# A minibinder against a bacterial endonuclease

The target is a bacterial endonuclease.

Target sequence: MKQYYVYILCSKRNGTLYTGVTSNLIKRVYEHKNKLSDSFTKAYDVNNLVWYELHQTAESAIAREKQIKKWERKWKLKLIEEHNPEWNDLYDHICENSGFPFSRE

Starting binder sequence: SIEELMTFLMMMIYQLKKMIKMLAKKLKELEAKGEDPEEQKQIRKQMKMLKKMLKMNQKIVKILMKLD

In silico complex, binder last:
């Protein structure tokens, strides 16, 4: 079953934010961290994953991304800090919690 | 699939960087105290091997991205 992620990257705590959508969160954040992404996130080192949300359809994820992009900054900060008050880079979590392809049913 | 292989290699790159960082921290501590020169030598050897594996995996990922 294909899954979709809405995500927020930051440059640092309370820094520059970037909102996106992807079907492969590990790959997308890897691209940002290795400067293989668009010029905006590359130029401002926006590569720390601070929030993400799983969606079962592309339509739901795209709608959510558009909603978040229109928010004032304070609402985006509140969204991040609700479950990630320390602004931890969640990339560690998604890389450590991913299963091996051969070990899946 | 090419995407699944890339994702696996990206996770391996993450683990290799983590291991290299941990070894670099331990080496720095031993160097500062002037302790265990044989252990320092072994750590440098391990780090050199892990850095080679890291670069190889990074090259493979770059190739796969061009094919995808």
């Amino acid at each position: 079953m294909k899954q979709y992620y809405v995500y927020i990257l930051c440059s640092k705590r309370n820094g520059t934010l970037y909102t996106g959508v992807t079907s492969n969160l590990i790959k997308r954040v890897y691209e940002h961290k290795n400067k293989l992404s668009d010029s905006f996130t590359k130029a401002y080192d926006v590569n720390n994953l601070v929030w993400y949300e799983l969606h079962q359809t592309a339509e739901s994820a795209i709608a959510r991304e558009k909603q978040i992009k229109k928010w004032e900054r304070k609402w985006k900060l509140k969204l991040i800090e609700e479950h990630n008050p320390e602004w931890n880079d969640l990339y560690d979590h998604i890389c450590e919690n991913s299963g091996f392809p051969f070990s899946r049913e | 699939s090419i995407e699944e292989l890339m994702t696996f290699l990206m996770m391996m790159i993450y683990q290799l960087k983590k291991m290299i960082k941990m070894l670099a921290k331990k080496l720095k501590e031993l160097e500062a105290k002037g302790e265990d020169p044989e252990e320092q030598k072994q750590i440098r050897k391990q780090m050199k091997m892990l850095k080679k594996m890291l670069k190889m995996n990074q090259k493979i990922v770059k190739i796969l991205m061009k094919l995808d």

Every structure and every verdict on binding here is a computed prediction, not a measurement.

## Around the target's Ile26, Lys27 and Tyr30

We begin in the binder's first helix, with phenylalanine in place of Met10, and the predicted loss is large. In the starting design, our baseline, this methionine lies against the target's Ile26, Lys27 and Tyr30. The mutant cannot be placed reliably on the target, so we can only infer that a rigid ring fits poorly where a flexible chain lay.

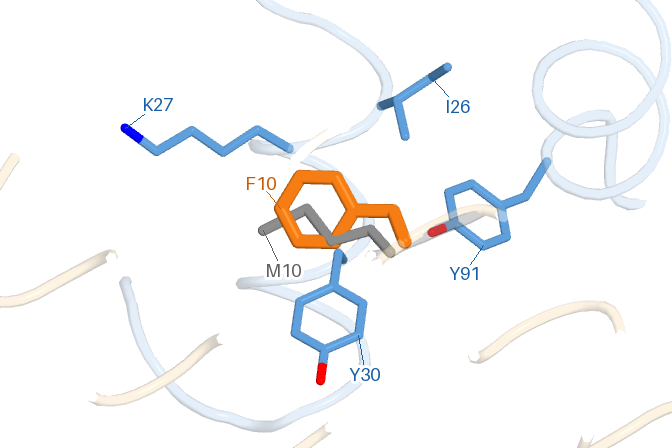
Phenylalanine (orange) in place of Met10 (gray), with target Ile26, Lys27, Tyr30 and Tyr91 in blue. Only one of the repeated predictions is pictured each time, with dashes for its possible hydrogen bonds; some don't hold up in repeat predictions, and the text doesn't count them.

Next comes isoleucine in place of Met10, with alanine in place of Val61 in the second helix. The mutant scores level with the baseline, so we keep neither. Ile10 retains the target's Lys27 and Tyr30 but loses Ile26, and Ala61 only grazes Tyr30. Somewhat leaner nonpolar packing seems tolerable here.

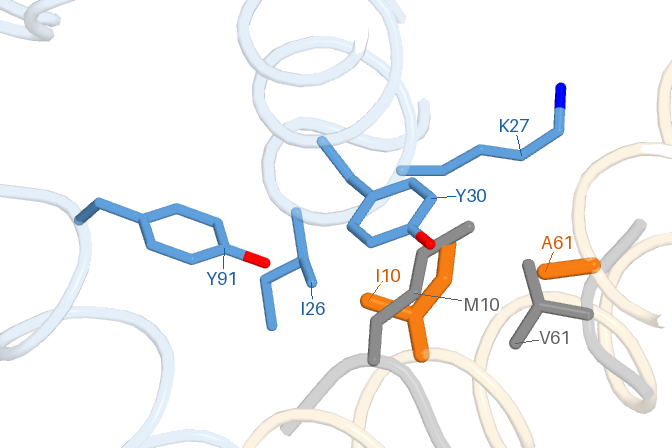
Isoleucine in place of Met10 and alanine in place of Val61, with target Ile26, Lys27 and Tyr30.

Leucine in place of Glu3, together with tryptophan in place of Met10, is strongly disfavored by the calculation. Glu3, early in the first helix, hydrogen-bonds to the target's Asn24, which a leucine side chain cannot do. With no dependable model of the complex, we cannot separate that loss from tryptophan's bulk.

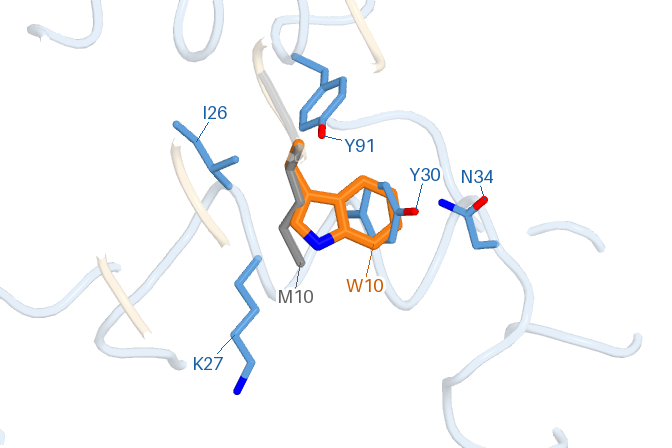
Tryptophan in place of Met10, overlaid on the baseline pose, with target Ile26, Lys27, Tyr30 and Asn34.

What about tyrosine in place of Met10? It scores far below the baseline, and its position on the target is uncertain. As with phenylalanine, the ring may be too broad to settle among the target's Ile26, Lys27 and Tyr30.

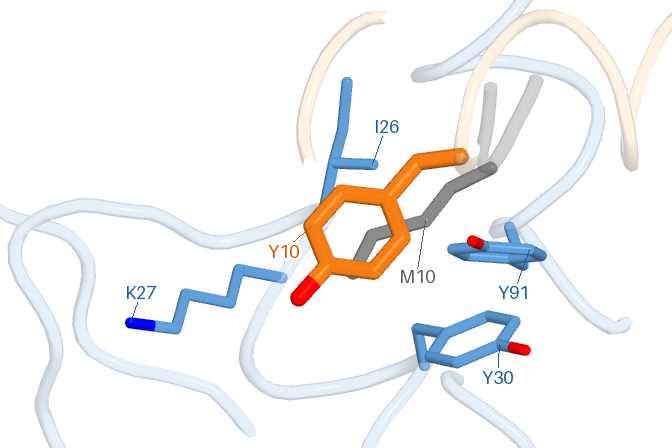
Tyrosine in place of Met10, with target Ile26, Lys27 and Tyr30.

One residue along, asparagine in place of Met11 is predicted to impair binding severely. The methionine touches the target's Ile26, Cys95 and Ser98. No trustworthy new contacts emerge, but a polar amide is plausibly costly to bury against this largely nonpolar patch.

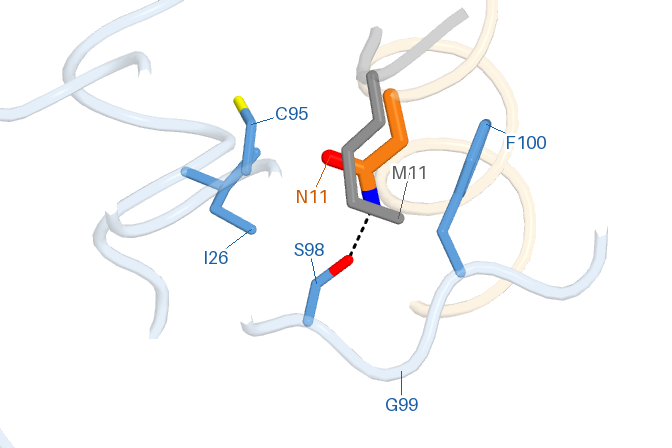
Asparagine in place of Met11, with target Ile26, Cys95, Ser98 and Phe100.

Now we change both ends of the binder: histidine in place of Glu3 and glutamate in place of Asp68. The result is a predicted loss. Glu3 bonds to the target's Asn24, and Asp68, in the terminal loop, forms a salt bridge with its Lys27. Either link could suffer, but the mutant's placement is too doubtful to tell.

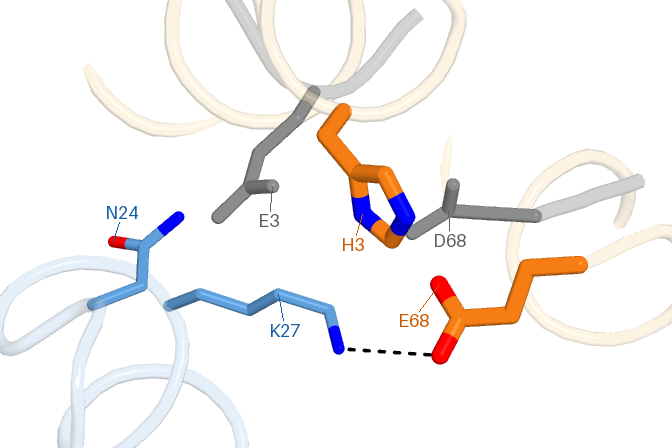
Histidine in place of Glu3 and glutamate in place of Asp68, with target Asn24 and Lys27.

Tryptophan in place of Met10, this time alone, scores far below the baseline, again without a convincing complex. So it needs no help from a change at Glu3. All three aromatic substitutions fare alike, suggesting limited room beside the target's Lys27 and Tyr30.

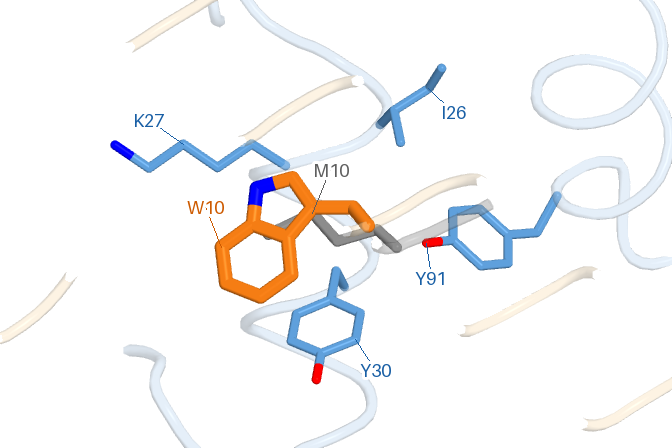
Tryptophan in place of Met10, with target Ile26, Lys27 and Tyr30.

Still in the first helix, asparagine in place of Thr7 and leucine in place of Ile13 bring a large predicted loss. Thr7 hydrogen-bonds to the target's Asn24 and touches Ile26, while Ile13 rests on its Tyr30. Both substitutions remove a branch near the backbone, so shape may matter, though we have no reliable structure to check.

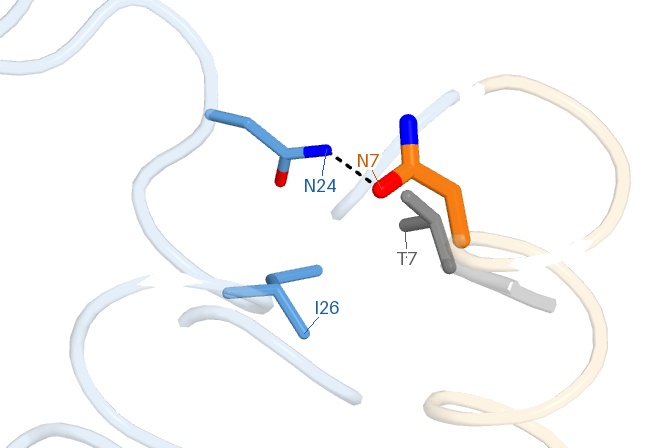
Asparagine in place of Thr7, with target Asn24 and Ile26.

## Along the target from Tyr91 to Phe102

Valine in place of Phe8, paired with methionine in place of Val61, is heavily disfavored by the calculation. Phe8, in the first helix, meets the target's loop residue Phe100, and Val61 meets its Tyr30. The mutant's pose is unresolved; it might lack reach at one site or crowd the other.

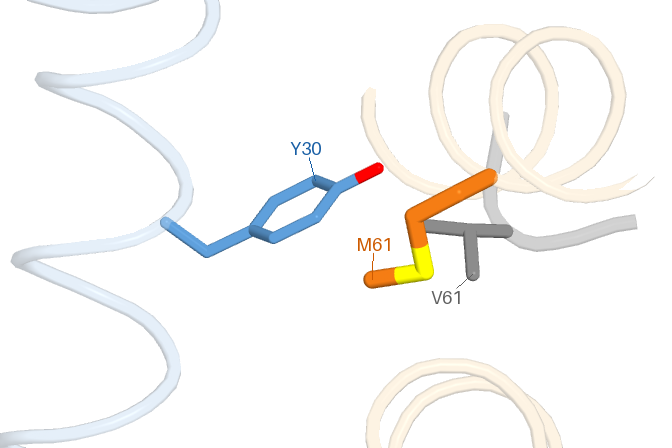
Methionine in place of Val61, with target Tyr30.

Farther along the first helix, we try histidine in place of Tyr14 and arginine in place of Met19. This pair is predicted to improve binding, and it becomes the baseline. His14 keeps tyrosine's contacts with the target's Tyr91, Asp92 and Cys95, including the hydrogen bond to Asp92, but drops the bond to Glu96. The binder's Lys18 gains a salt bridge to Asp92, perhaps because the smaller ring leaves room. Arg19, like Met19, makes no lasting contact, yet we cannot rule out its contribution.

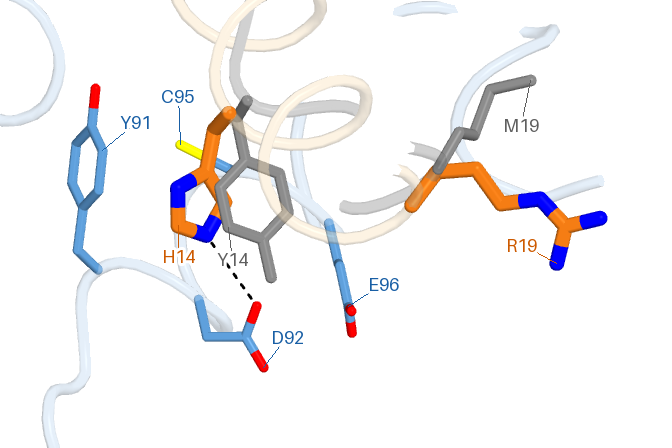
Histidine in place of Tyr14 and arginine in place of Met19, with target Tyr91, Asp92, Cys95 and Glu96.

From there, valine in place of Phe8 and leucine in place of His14 give a steep predicted loss. Val8 loses the target's Phe100 and Phe102. Leu14 still touches Asp92 and Cys95, but gives up Tyr91 and the hydrogen bond. The missing aromatic packing and the missing polar link may both count.

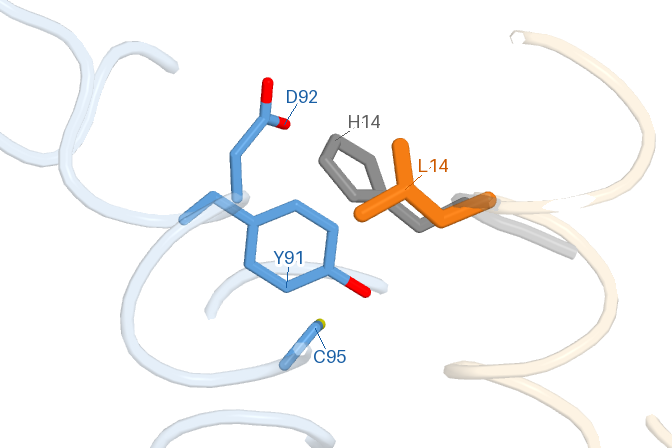
Leucine in place of His14, with target Tyr91, Asp92 and Cys95.

With leucine in place of Phe8 and glutamine in place of Met10, the mutant scores far below the baseline. Phe8 lies against the target's Phe100 and Phe102, and Met10 against its Lys27 and Tyr30. Removing a ring and adding polarity could weaken both patches, but no credible pose shows how.

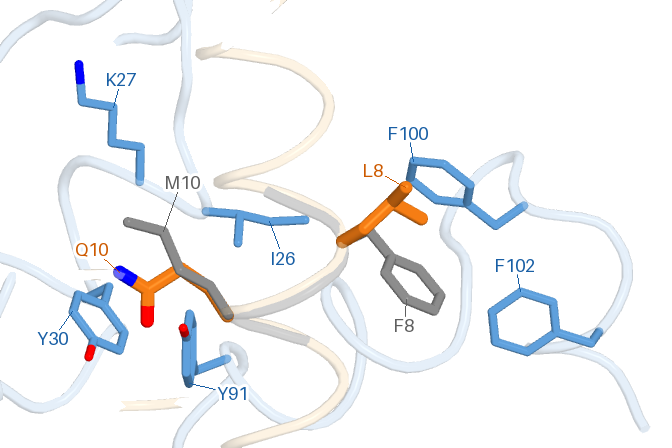
Leucine in place of Phe8 and glutamine in place of Met10, overlaid on the baseline pose, with target Lys27, Tyr30, Phe100 and Phe102.

Valine in place of Met11 is favored by the calculation, and we carry it forward. Valine keeps the target's Ile26 and Cys95 while releasing Ser98 and Phe100 in this model. The binder's Phe8 now reaches target Pro101, and its Met12 reaches Phe102, although Asp68 loses its salt bridge. Recall asparagine here: shortness alone is not enough. A compact, nonpolar side chain may let the target's loop settle against the helix.

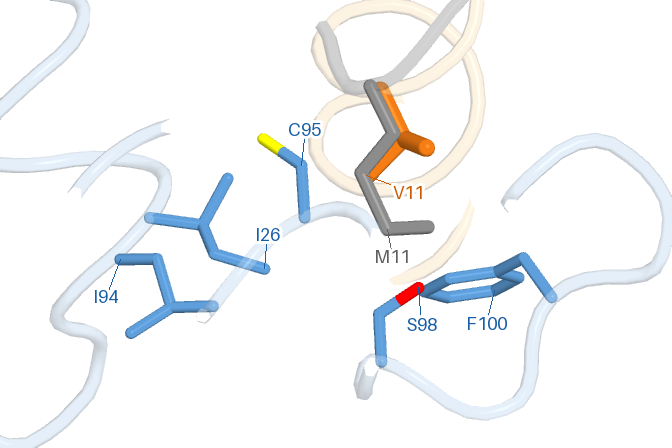
Valine in place of Met11, with target Ile26, Cys95, Ser98 and Phe100.

## The flanks, near the target's Leu36 and Ser103

In the second helix, tryptophan in place of Gln58 and tryptophan in place of Met65 are predicted to impair binding. Position 58 only brushes the target's Tyr30, before and after. Trp65 keeps methionine's contacts with target Glu31 and Leu36 and adds a hydrogen bond to Glu31, while the binder's Asp68 regains its salt bridge. These contacts do not explain the loss.

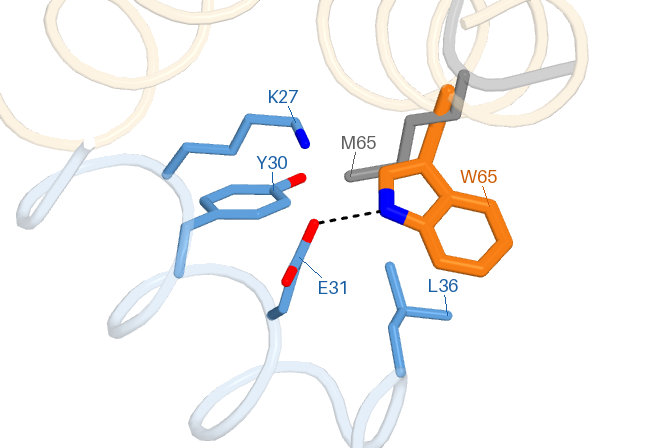
Tryptophan in place of Met65, with target Tyr30, Glu31 and Leu36.

Leucine in place of Phe8, now with tyrosine in place of Lys18, scores below the baseline. Leu8 loses hold of the target's Phe100, Pro101 and Phe102. Tyr18 touches and hydrogen-bonds to target Arg104, but forfeits lysine's salt bridges with Asp92 and Glu96. The new link apparently cannot repay the combined losses.

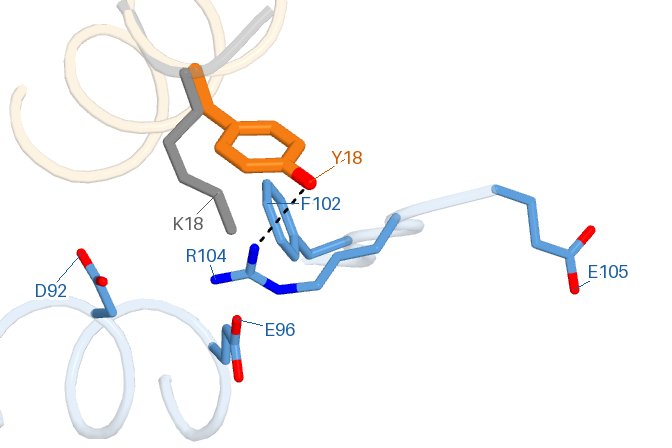
Tyrosine in place of Lys18, with target Asp92, Glu96 and Arg104.

Valine in place of Thr7 and methionine in place of Phe8 leave predicted binding essentially unchanged, and the baseline stands. Val7 keeps the target's Ile26 but loses Phe100 and the hydrogen bond to Asn24. Met8 retains only Phe100, and the binder's Asp68 pairs with target Lys27 again. Methionine may have the reach that valine and leucine lack at position 8.

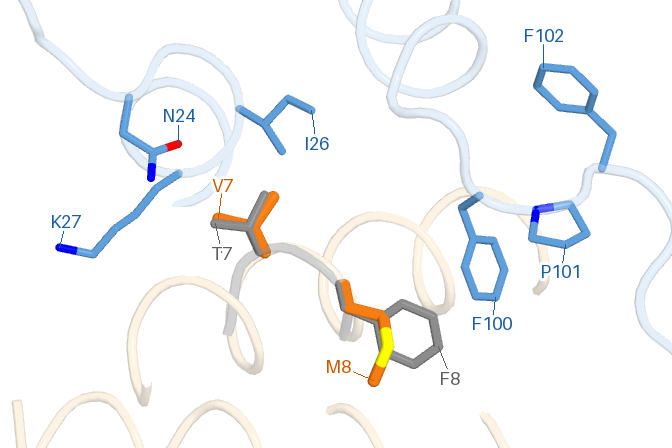
Valine in place of Thr7 and methionine in place of Phe8, with target Asn24, Ile26, Phe100 and Phe102.

Now take glutamate in place of Met6 and methionine in place of Gln15, both in the first helix. We get a predicted gain, and both join the baseline. Where Met6 simply rests against the target's Lys27, Glu6 forms a salt bridge, and the binder's Asp68 recovers its own. Met15 trades glutamine's contact with target Ser103, including a backbone hydrogen bond, for packing against Cys95, Glu96 and Phe102. Charge pairing, nonpolar burial or both could be responsible.

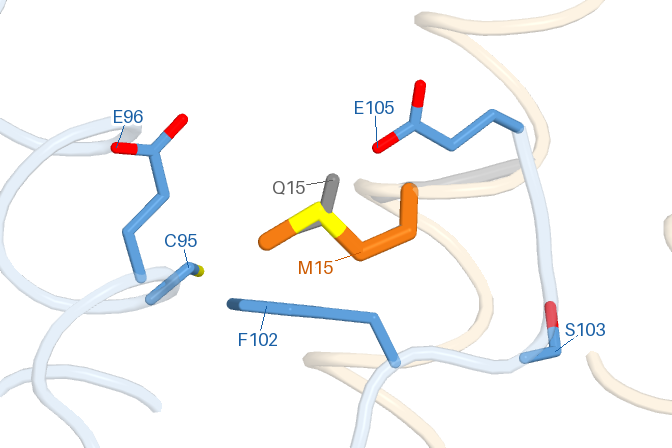
Methionine in place of Gln15, with target Cys95, Glu96, Phe102 and Ser103.

The calculation disfavors isoleucine in place of Thr7 combined with valine in place of Met65. Ile7 touches the target's Asn24, Ile26, Lys27 and Phe100, but threonine's hydrogen bond to Asn24 disappears, as does the one from the binder's Glu3. Val65 loses target Glu31 and Leu36, probably because it is too short. Either change could account for the loss.

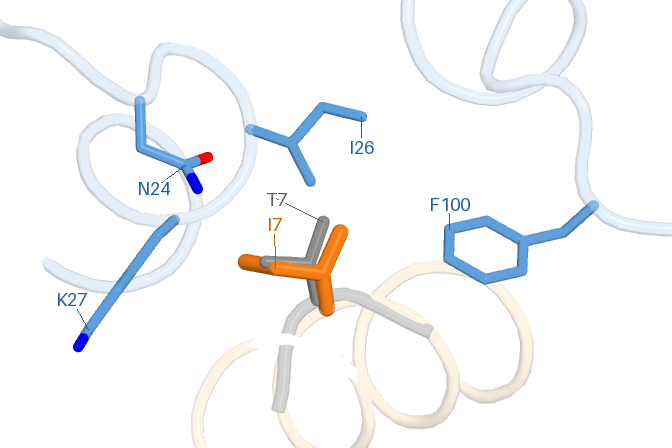
Isoleucine in place of Thr7, with target Asn24, Ile26, Lys27 and Phe100.

## The whole interface

The best design carries Glu6, Val11, His14, Met15 and Arg19, and it scores far above the starting design.

Final binder sequence: SIEELETFLMVMIHMLKKRIKMLAKKLKELEAKGEDPEEQKQIRKQMKMLKKMLKMNQKIVKILMKLD

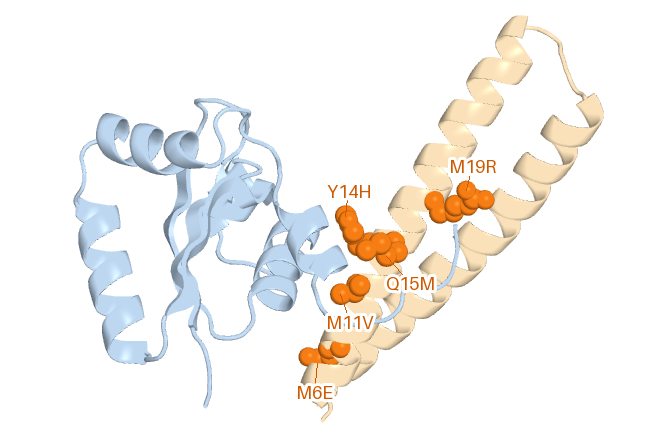
The final complex, with the target pale blue, the binder pale orange and the substituted side chains as orange spheres.

So what does this target want? The predictions favor a first helix with a nonpolar center: compact valine at binder position 11 against target Ile26 and Cys95, methionine or isoleucine at 10 beside Tyr30, and phenylalanine, or perhaps methionine, at 8 to reach Phe100. The binder's Ile13 and Val61 also cover Tyr30, and its Met65 extends to Glu31 and Leu36.

Around that center, on evidence from paired substitutions, they favor glutamate at binder position 6 facing target Lys27, histidine at 14 bonding to Asp92, methionine at 15 against Phe102, and lysine at 18 facing Asp92 and Glu96. The binder's Glu3 and Thr7 supply hydrogen bonds to Asn24.

The predictions argue against aromatic rings at position 10, a polar amide at 11 and, less directly, valine or leucine at 8. At each site they favor matching size and polarity over simply adding contacts.